Biochemist: The target is an anti-sigma factor antagonist from Nitrospira: MLTVEASPDGTTLTFKPVGRFDGKIYQEFQDAYQRSAEPTSHYMVDFGRIDYIDSSGLGMLLKLRERAGGSKTRVHLANCSSEIKKILRIANFHSLFTVA

The starting nanobody, numbered sequentially along its chain, is: QVQLVESGGGLVQAGGSLRLSCAASGSIRNIDRMGWYRQAPGKQRELVAAIDSDGSIKYADSVKGRFTISRDNAKNTVYLQMNSLKPGDTAVYYCNLILRYTSYEEKYWGQGTQVTVSS

Computed backbone of the complex, before any changes:
């Protein structure tokens, strides 16, 4: 399950997945940020309701980073559990994304 | 992209009435819910009223019997008729739109319209 929320001024797009962040939601995740011709200024992925991420999920985050122009300051990974943070750190994602 | 524009806010005396409108524009498909939320200074945003695609309506207990939500599907517009207004209804009122696809949903918010109820 994926909820995507646009900010009122259109500058931020927030992804709010639930349960598993893996390849089963790949197409929906990609479709959501590709609906506009131009990327938004900021992207946020809210991990507050995520209890699982695998290599497909990590790849989905890398694709979002490419959409944002390769900047760690434009893609925020928010509300990560300690387990999700460990996975992200092992993958060296703290150098590629803003992690909270 | 979808944009929501609220209108109809303003200053009104207690006991008075206001009608809010929210027009949705852009690539609008698969509307699941349209509704109104409000946020008073220093408080969390709270649901006021919502109407789902099946016609189901929900109101906050504090507004039942005083507020009426309605929708014009042809215009992609939702209305909030606010009667018997109280100072406690003072807040910024935000329109909310939810679009539903098979396995995901999109949420949109307006920038808000101020409602001020004087005693």
């Amino acid at each position: 399950m994926l909820t995507v929320e646009a900010s009122p001024d259109g500058t931020t797009l927030t992804f709010k997945p639930v349960g598993r962040f893996d390849g089963k939601i790949y197409q929906e995740f990609q479709d959501a940020y590709q609906r506009s011709a131009e990327p938004t200024s900021h992207y946020m992925v809210d991990f507050g309701r995520i209890d699982y991420i695998d290599s497909s999920g990590l790849g989905m985050l890398l694709k979002l980073r490419e959409r944002a122009g390769g900047s760690k300051t434009r893609v925020h990974l928010a509300n990560c559990s300690s387990e999700i943070k460990k996975i992200l750190r092992i993958a060296n994602f703290h150098s590629l994304f803003t992690v909270a | 992209q979808v944009q929501l524009v609220e209108s109809g806010g303003g200053l009104v005396q207690a006991g008075g009435s206001l009608r809010l409108s929210c027009a949705a524009s852009g690539s609008i498909r698969n509307i699941d819910r349209m509704g109104w939320y409000r946020q008073a200074p220093g408080k969390q945003r709270e649901l006021v009223a919502a109407i789902d695609s099946d016609g189901s309506i929900k109101y906050a207990d504090s507004v039942k019997g005083r507020f009426t939500i309605s929708r014009d599907n042809a215009k992609n517009t939702v209305y909030l008729q606010m009667n018997s207004l109280k100072p406690g209804d003072t807040a910024v009122y935000y329109c909310n739109l939810i679009l539903r696809y098979t396995s995901y949903e999109e949420k949109y918010w307006g920038q808000g319209t101020q409602v001020t109820v004087s005693s």

Structural biologist: All structures here are computed, and effects on binding are judged by a model rather than measured.

Biochemist: What does K107G, in the nanobody's CDR3, do?

Structural biologist: K107 lies against the target's T3 and E5 and forms backbone hydrogen bonds with V4 and A6, pairing with a target strand. The design ranks worse, and no reliable binding arrangement emerges. Glycine could make the same bonds, but its flexibility probably destabilizes the pairing.

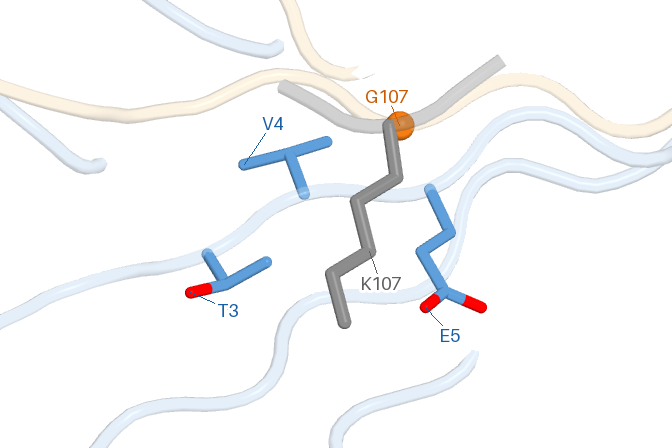
K107G beside target T3, V4 and E5, with the old side chain gray, the new one orange and the target blue. Dashes in these pictures mark polar contacts in a single prediction; only those that persist from model to model count as bonds in the text.

Biochemist: And R100K, also in CDR3?

Structural biologist: R100 only grazes the target's M1. The ranking hardly moves. Lysine finds no lasting contact, and the binder's Y104 loses touch with target V4, apparently at little cost.

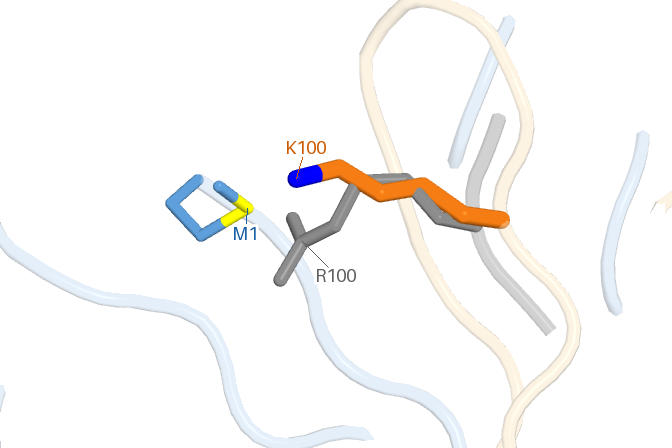
R100K with target M1.

Biochemist: What about E105I?

Structural biologist: E105 pairs its backbone with the target's L2 and V4, and both rests on and hydrogen-bonds to T3. This design is predicted to bind more weakly. Its placement on the target becomes uncertain. Isoleucine suits strands, but its side chain cannot hydrogen-bond to T3, which may be the problem.

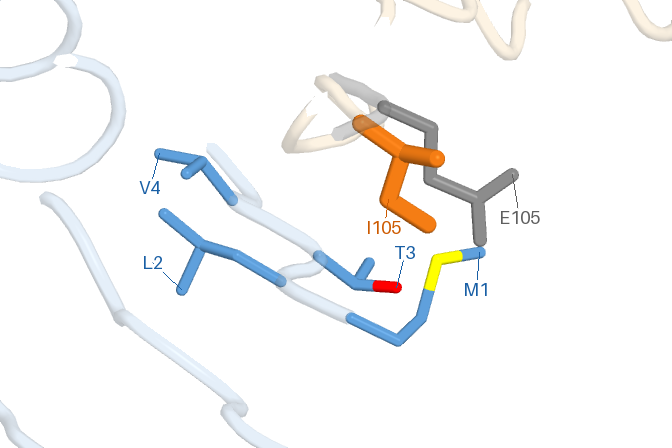
E105I laid onto the earlier design's pose, with target M1, L2, T3 and V4.

Biochemist: How does R100L fare?

Structural biologist: It replaces the arginine that brushes target M1, and it comes out level with the parent. Leucine has no persistent contact either, so neither charge nor that light touch seems important.

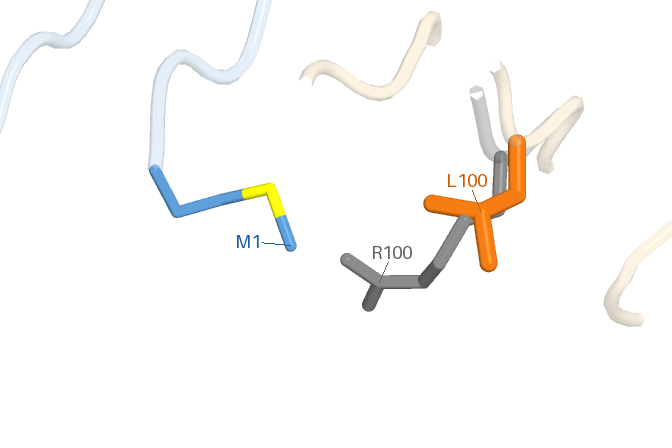
R100L with target M1.

Biochemist: What happens with K107I?

Structural biologist: The lysine covers target T3 and E5 while pairing with V4 and A6. Predicted affinity is about the same. Isoleucine keeps all those contacts, while the binder's S103 gains a backbone bond to target L2 and Y104 leaves V4. The positive charge looks dispensable.

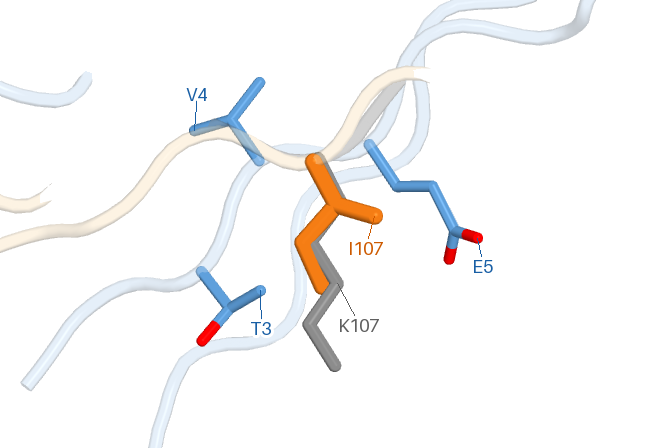
K107I with target T3, V4 and E5.

Biochemist: And S103Y?

Structural biologist: S103 touches and hydrogen-bonds to E28, on a target helix. The design ties with the parent. Tyrosine leans on E28 without the hydrogen bond, and the binder's Y104 again slips off V4. The serine's bond may be worth little, or the ring may compensate.

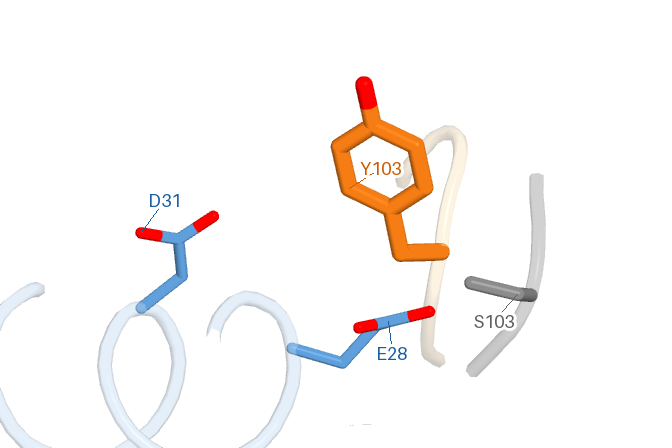
S103Y with target E28 and D31.

Biochemist: What does reversing a charge with E106K do?

Structural biologist: E106 rests against the target's R35 and forms a salt bridge with it. The prediction is essentially unchanged. Lysine contacts target V4 instead, while the binder's Y104 settles on D31 and hydrogen-bonds to D31 and R35. Those gains plausibly offset the lost bridge.

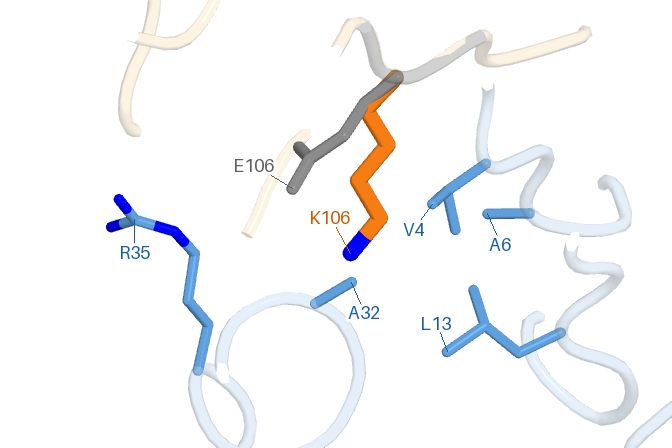
E106K with target V4, A6, L13, A32 and R35.

Biochemist: What about S103G?

Structural biologist: This removes the serine side chain bonded to target E28. The design comes out ahead in the prediction and becomes the parent. Glycine just skims the target's M1, L2 and E28. The binder's Y104 trades V4 for contact with D31 and a hydrogen bond to R35, while E106 keeps only its salt bridge there. Glycine may let the loop bend to seat Y104 against the helix.

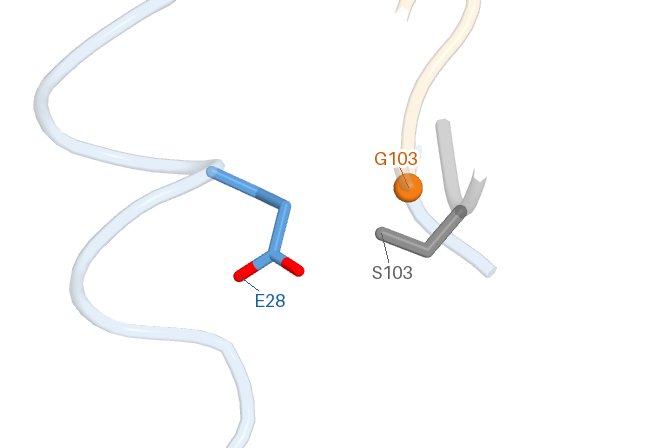
S103G with target E28.

Biochemist: With G103 in place, how does T102Y do?

Structural biologist: T102 has only a glancing contact with target E28. The swap is inferior by the score. Tyrosine gets no better hold on E28, and around target R35 the binder's Y101 gains a hydrogen bond and E106 regains close contact, but Y104 loses its bond. The bulky ring may shift the loop unfavorably.

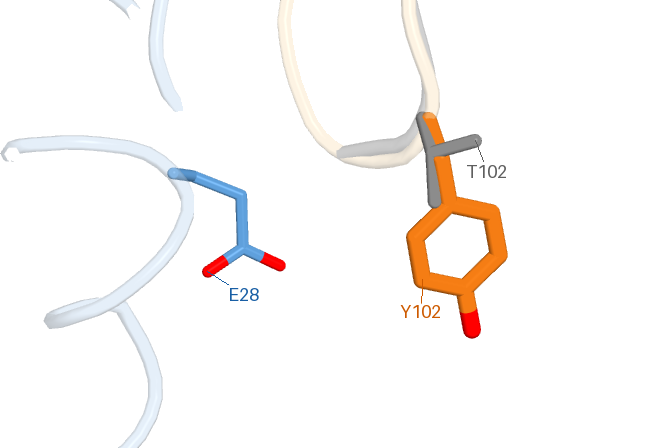
T102Y with target E28.

Biochemist: And K107V?

Structural biologist: The parent's lysine still touches target T3 and E5 and pairs with V4 and A6. Predicted affinity is higher, so V107 is carried forward. Valine keeps the pairing and the E5 contact but gives up T3, and the binder's G103 adds a backbone bond to L2. Its preference for strands may steady the pairing. Isoleucine shares that preference and only tied, though in a parent with S103, so size or background could explain the difference.

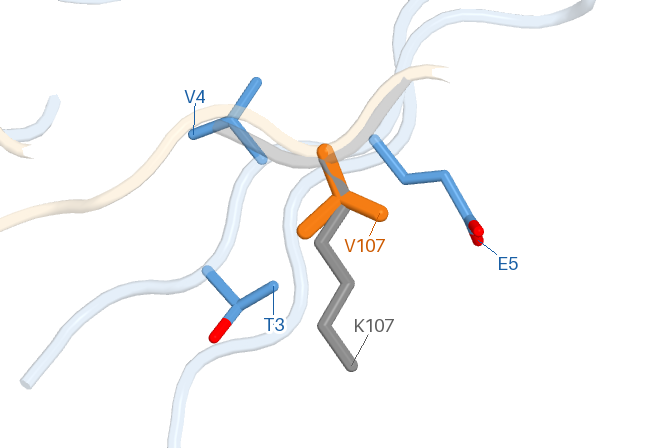
K107V with target T3, V4 and E5.

Biochemist: What does E106M do?

Structural biologist: In this parent, E106's only contact is its salt bridge to target R35. The design ranks far better and is the new parent. Methionine sits against target V4, and the binder's Y104 adds a hydrogen bond to D31. Lysine also reached V4, with no net gain in the starting background, so the likely advantage is an uncharged, hydrophobic side chain against that valine.

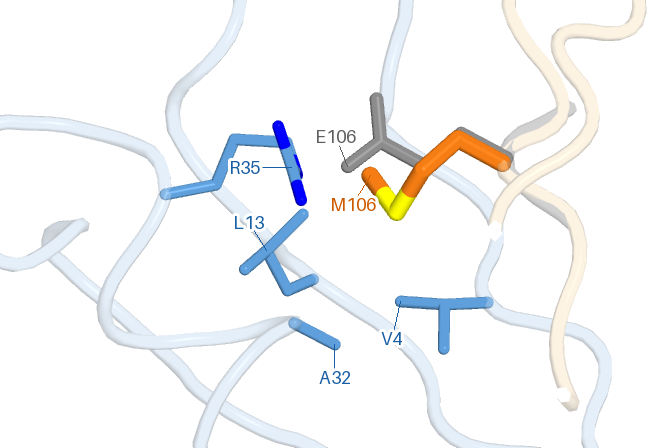
E106M with target V4, L13, A32 and R35.

Biochemist: How about G103M?

Structural biologist: G103 lightly brushes the target's M1, L2 and E28. The swap comes out behind in the prediction. Methionine does nestle against E28, but that apparently cannot repay a loss of backbone freedom or room.

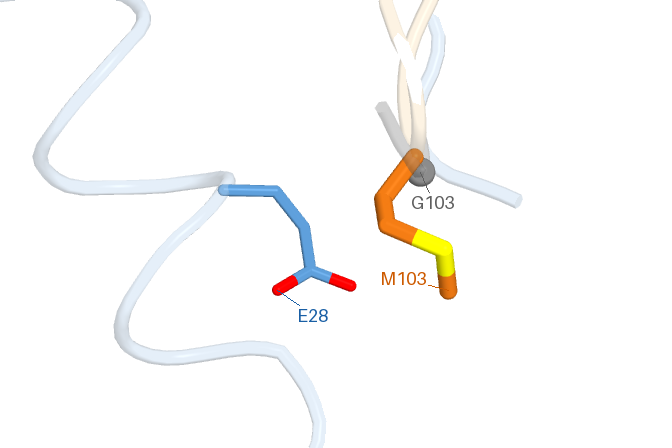
G103M with target E28.

Biochemist: And G103A?

Structural biologist: It adds just a methyl to the glycine skirting those same residues. This design ranks worse too. Alanine also presses on E28. Since a methyl is enough to hurt, and tyrosine earlier matched serine, I suspect the loop favors a backbone shape that comes easily only to glycine.

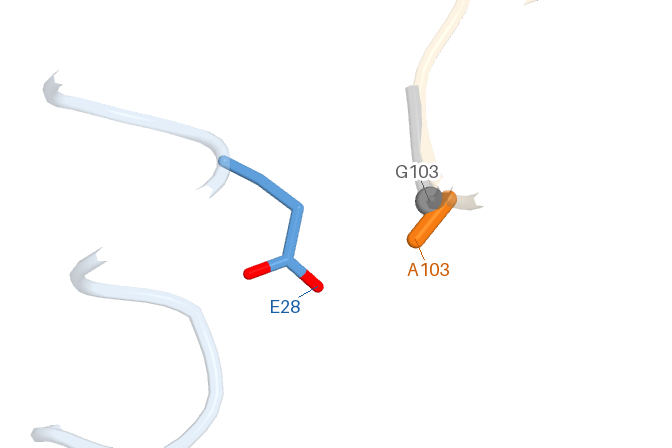
G103A with target E28.

Biochemist: What happens with Y101G?

Structural biologist: Y101 lies against target R35. The design scores about even with the parent, which stays. Glycine scarcely reaches R35, but the binder's M106 now contacts it and the binder's R29 backbone hydrogen-bonds to it, while Y104 loses its bond to D31. Other residues seem able to cover for the ring.

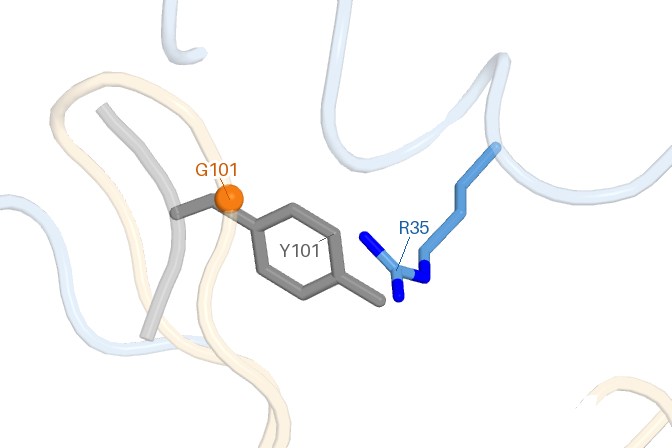
Y101G with target R35.

Biochemist: What about E105Q?

Structural biologist: E105 still pairs with target L2 and V4, and touches and hydrogen-bonds to T3. Predicted binding holds steady. Glutamine preserves every one of those contacts. Taken with the isoleucine result, this suggests that polarity or shape matters here more than charge.

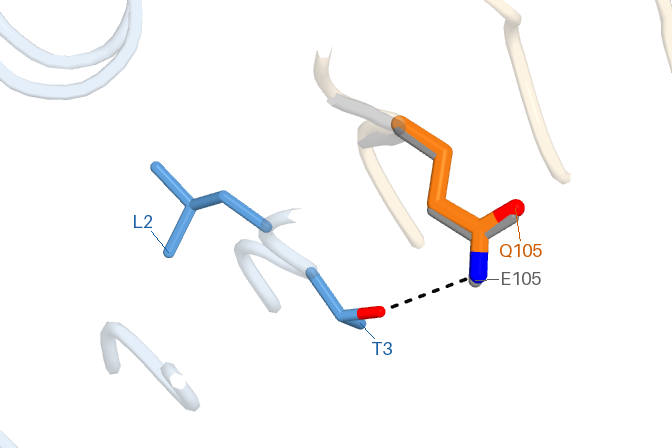
E105Q with target L2 and T3.

Biochemist: And D54G, in CDR2?

Structural biologist: D54 has no sustained contact with the target. The swap makes no real difference to the ranking. Glycine has none either, as expected for a position away from the interface.

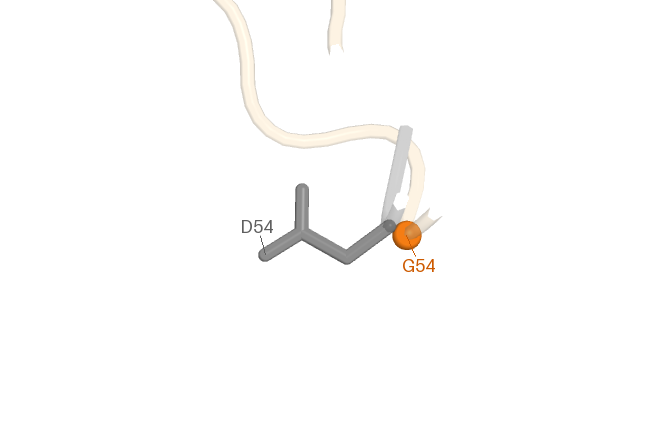
D54G, with no target residue close enough to draw.

Biochemist: Which design is best overall?

Structural biologist: The one carrying S103G, K107V and E106M. It ranks far better than the start, and its interface is predicted with confidence: QVQLVESGGGLVQAGGSLRLSCAASGSIRNIDRMGWYRQAPGKQRELVAAIDSDGSIKYADSVKGRFTISRDNAKNTVYLQMNSLKPGDTAVYYCNLILRYTGYEMVYWGQGTQVTVSS

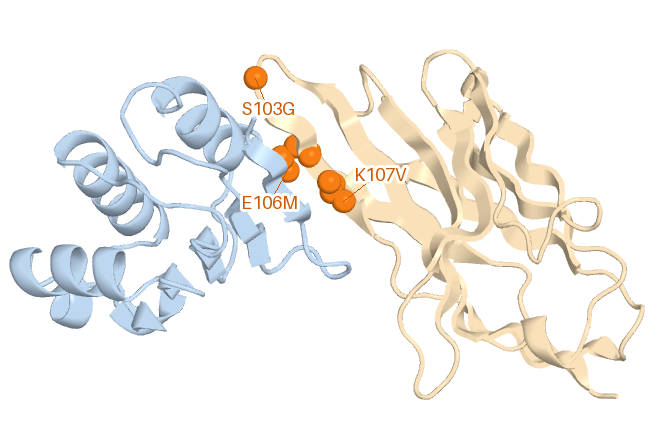
The final complex, with the target pale blue, the binder pale orange and the side chains that differ from the start as orange spheres.

Biochemist: So what does this target want from a binder?

Structural biologist: The predictions favor a CDR3 that pairs with the target's strand from L2 to A6 while reaching onto the neighboring helix. Binder positions 105 and 107 supply the backbone bonds, with glutamate or glutamine at 105 to meet T3, and valine at 107. Between them, methionine at 106, against target V4, brings the largest gain and is preferred to the salt bridge. Glycine is favored at 103, probably to shape the loop.

The binder's Y104 spans target L2, E28, D31 and A32 and hydrogen-bonds to D31 and R35, while Y108 rests on A6 and framework W109 contacts and hydrogen-bonds to E5. Those three are never swapped, so their importance is inferred from contacts alone. Binder positions 54, 100 and 101 tolerate the swaps tried. The predictions argue against glycine at 107, isoleucine at 105, tyrosine at 102, and giving up the glycine at 103, even for alanine.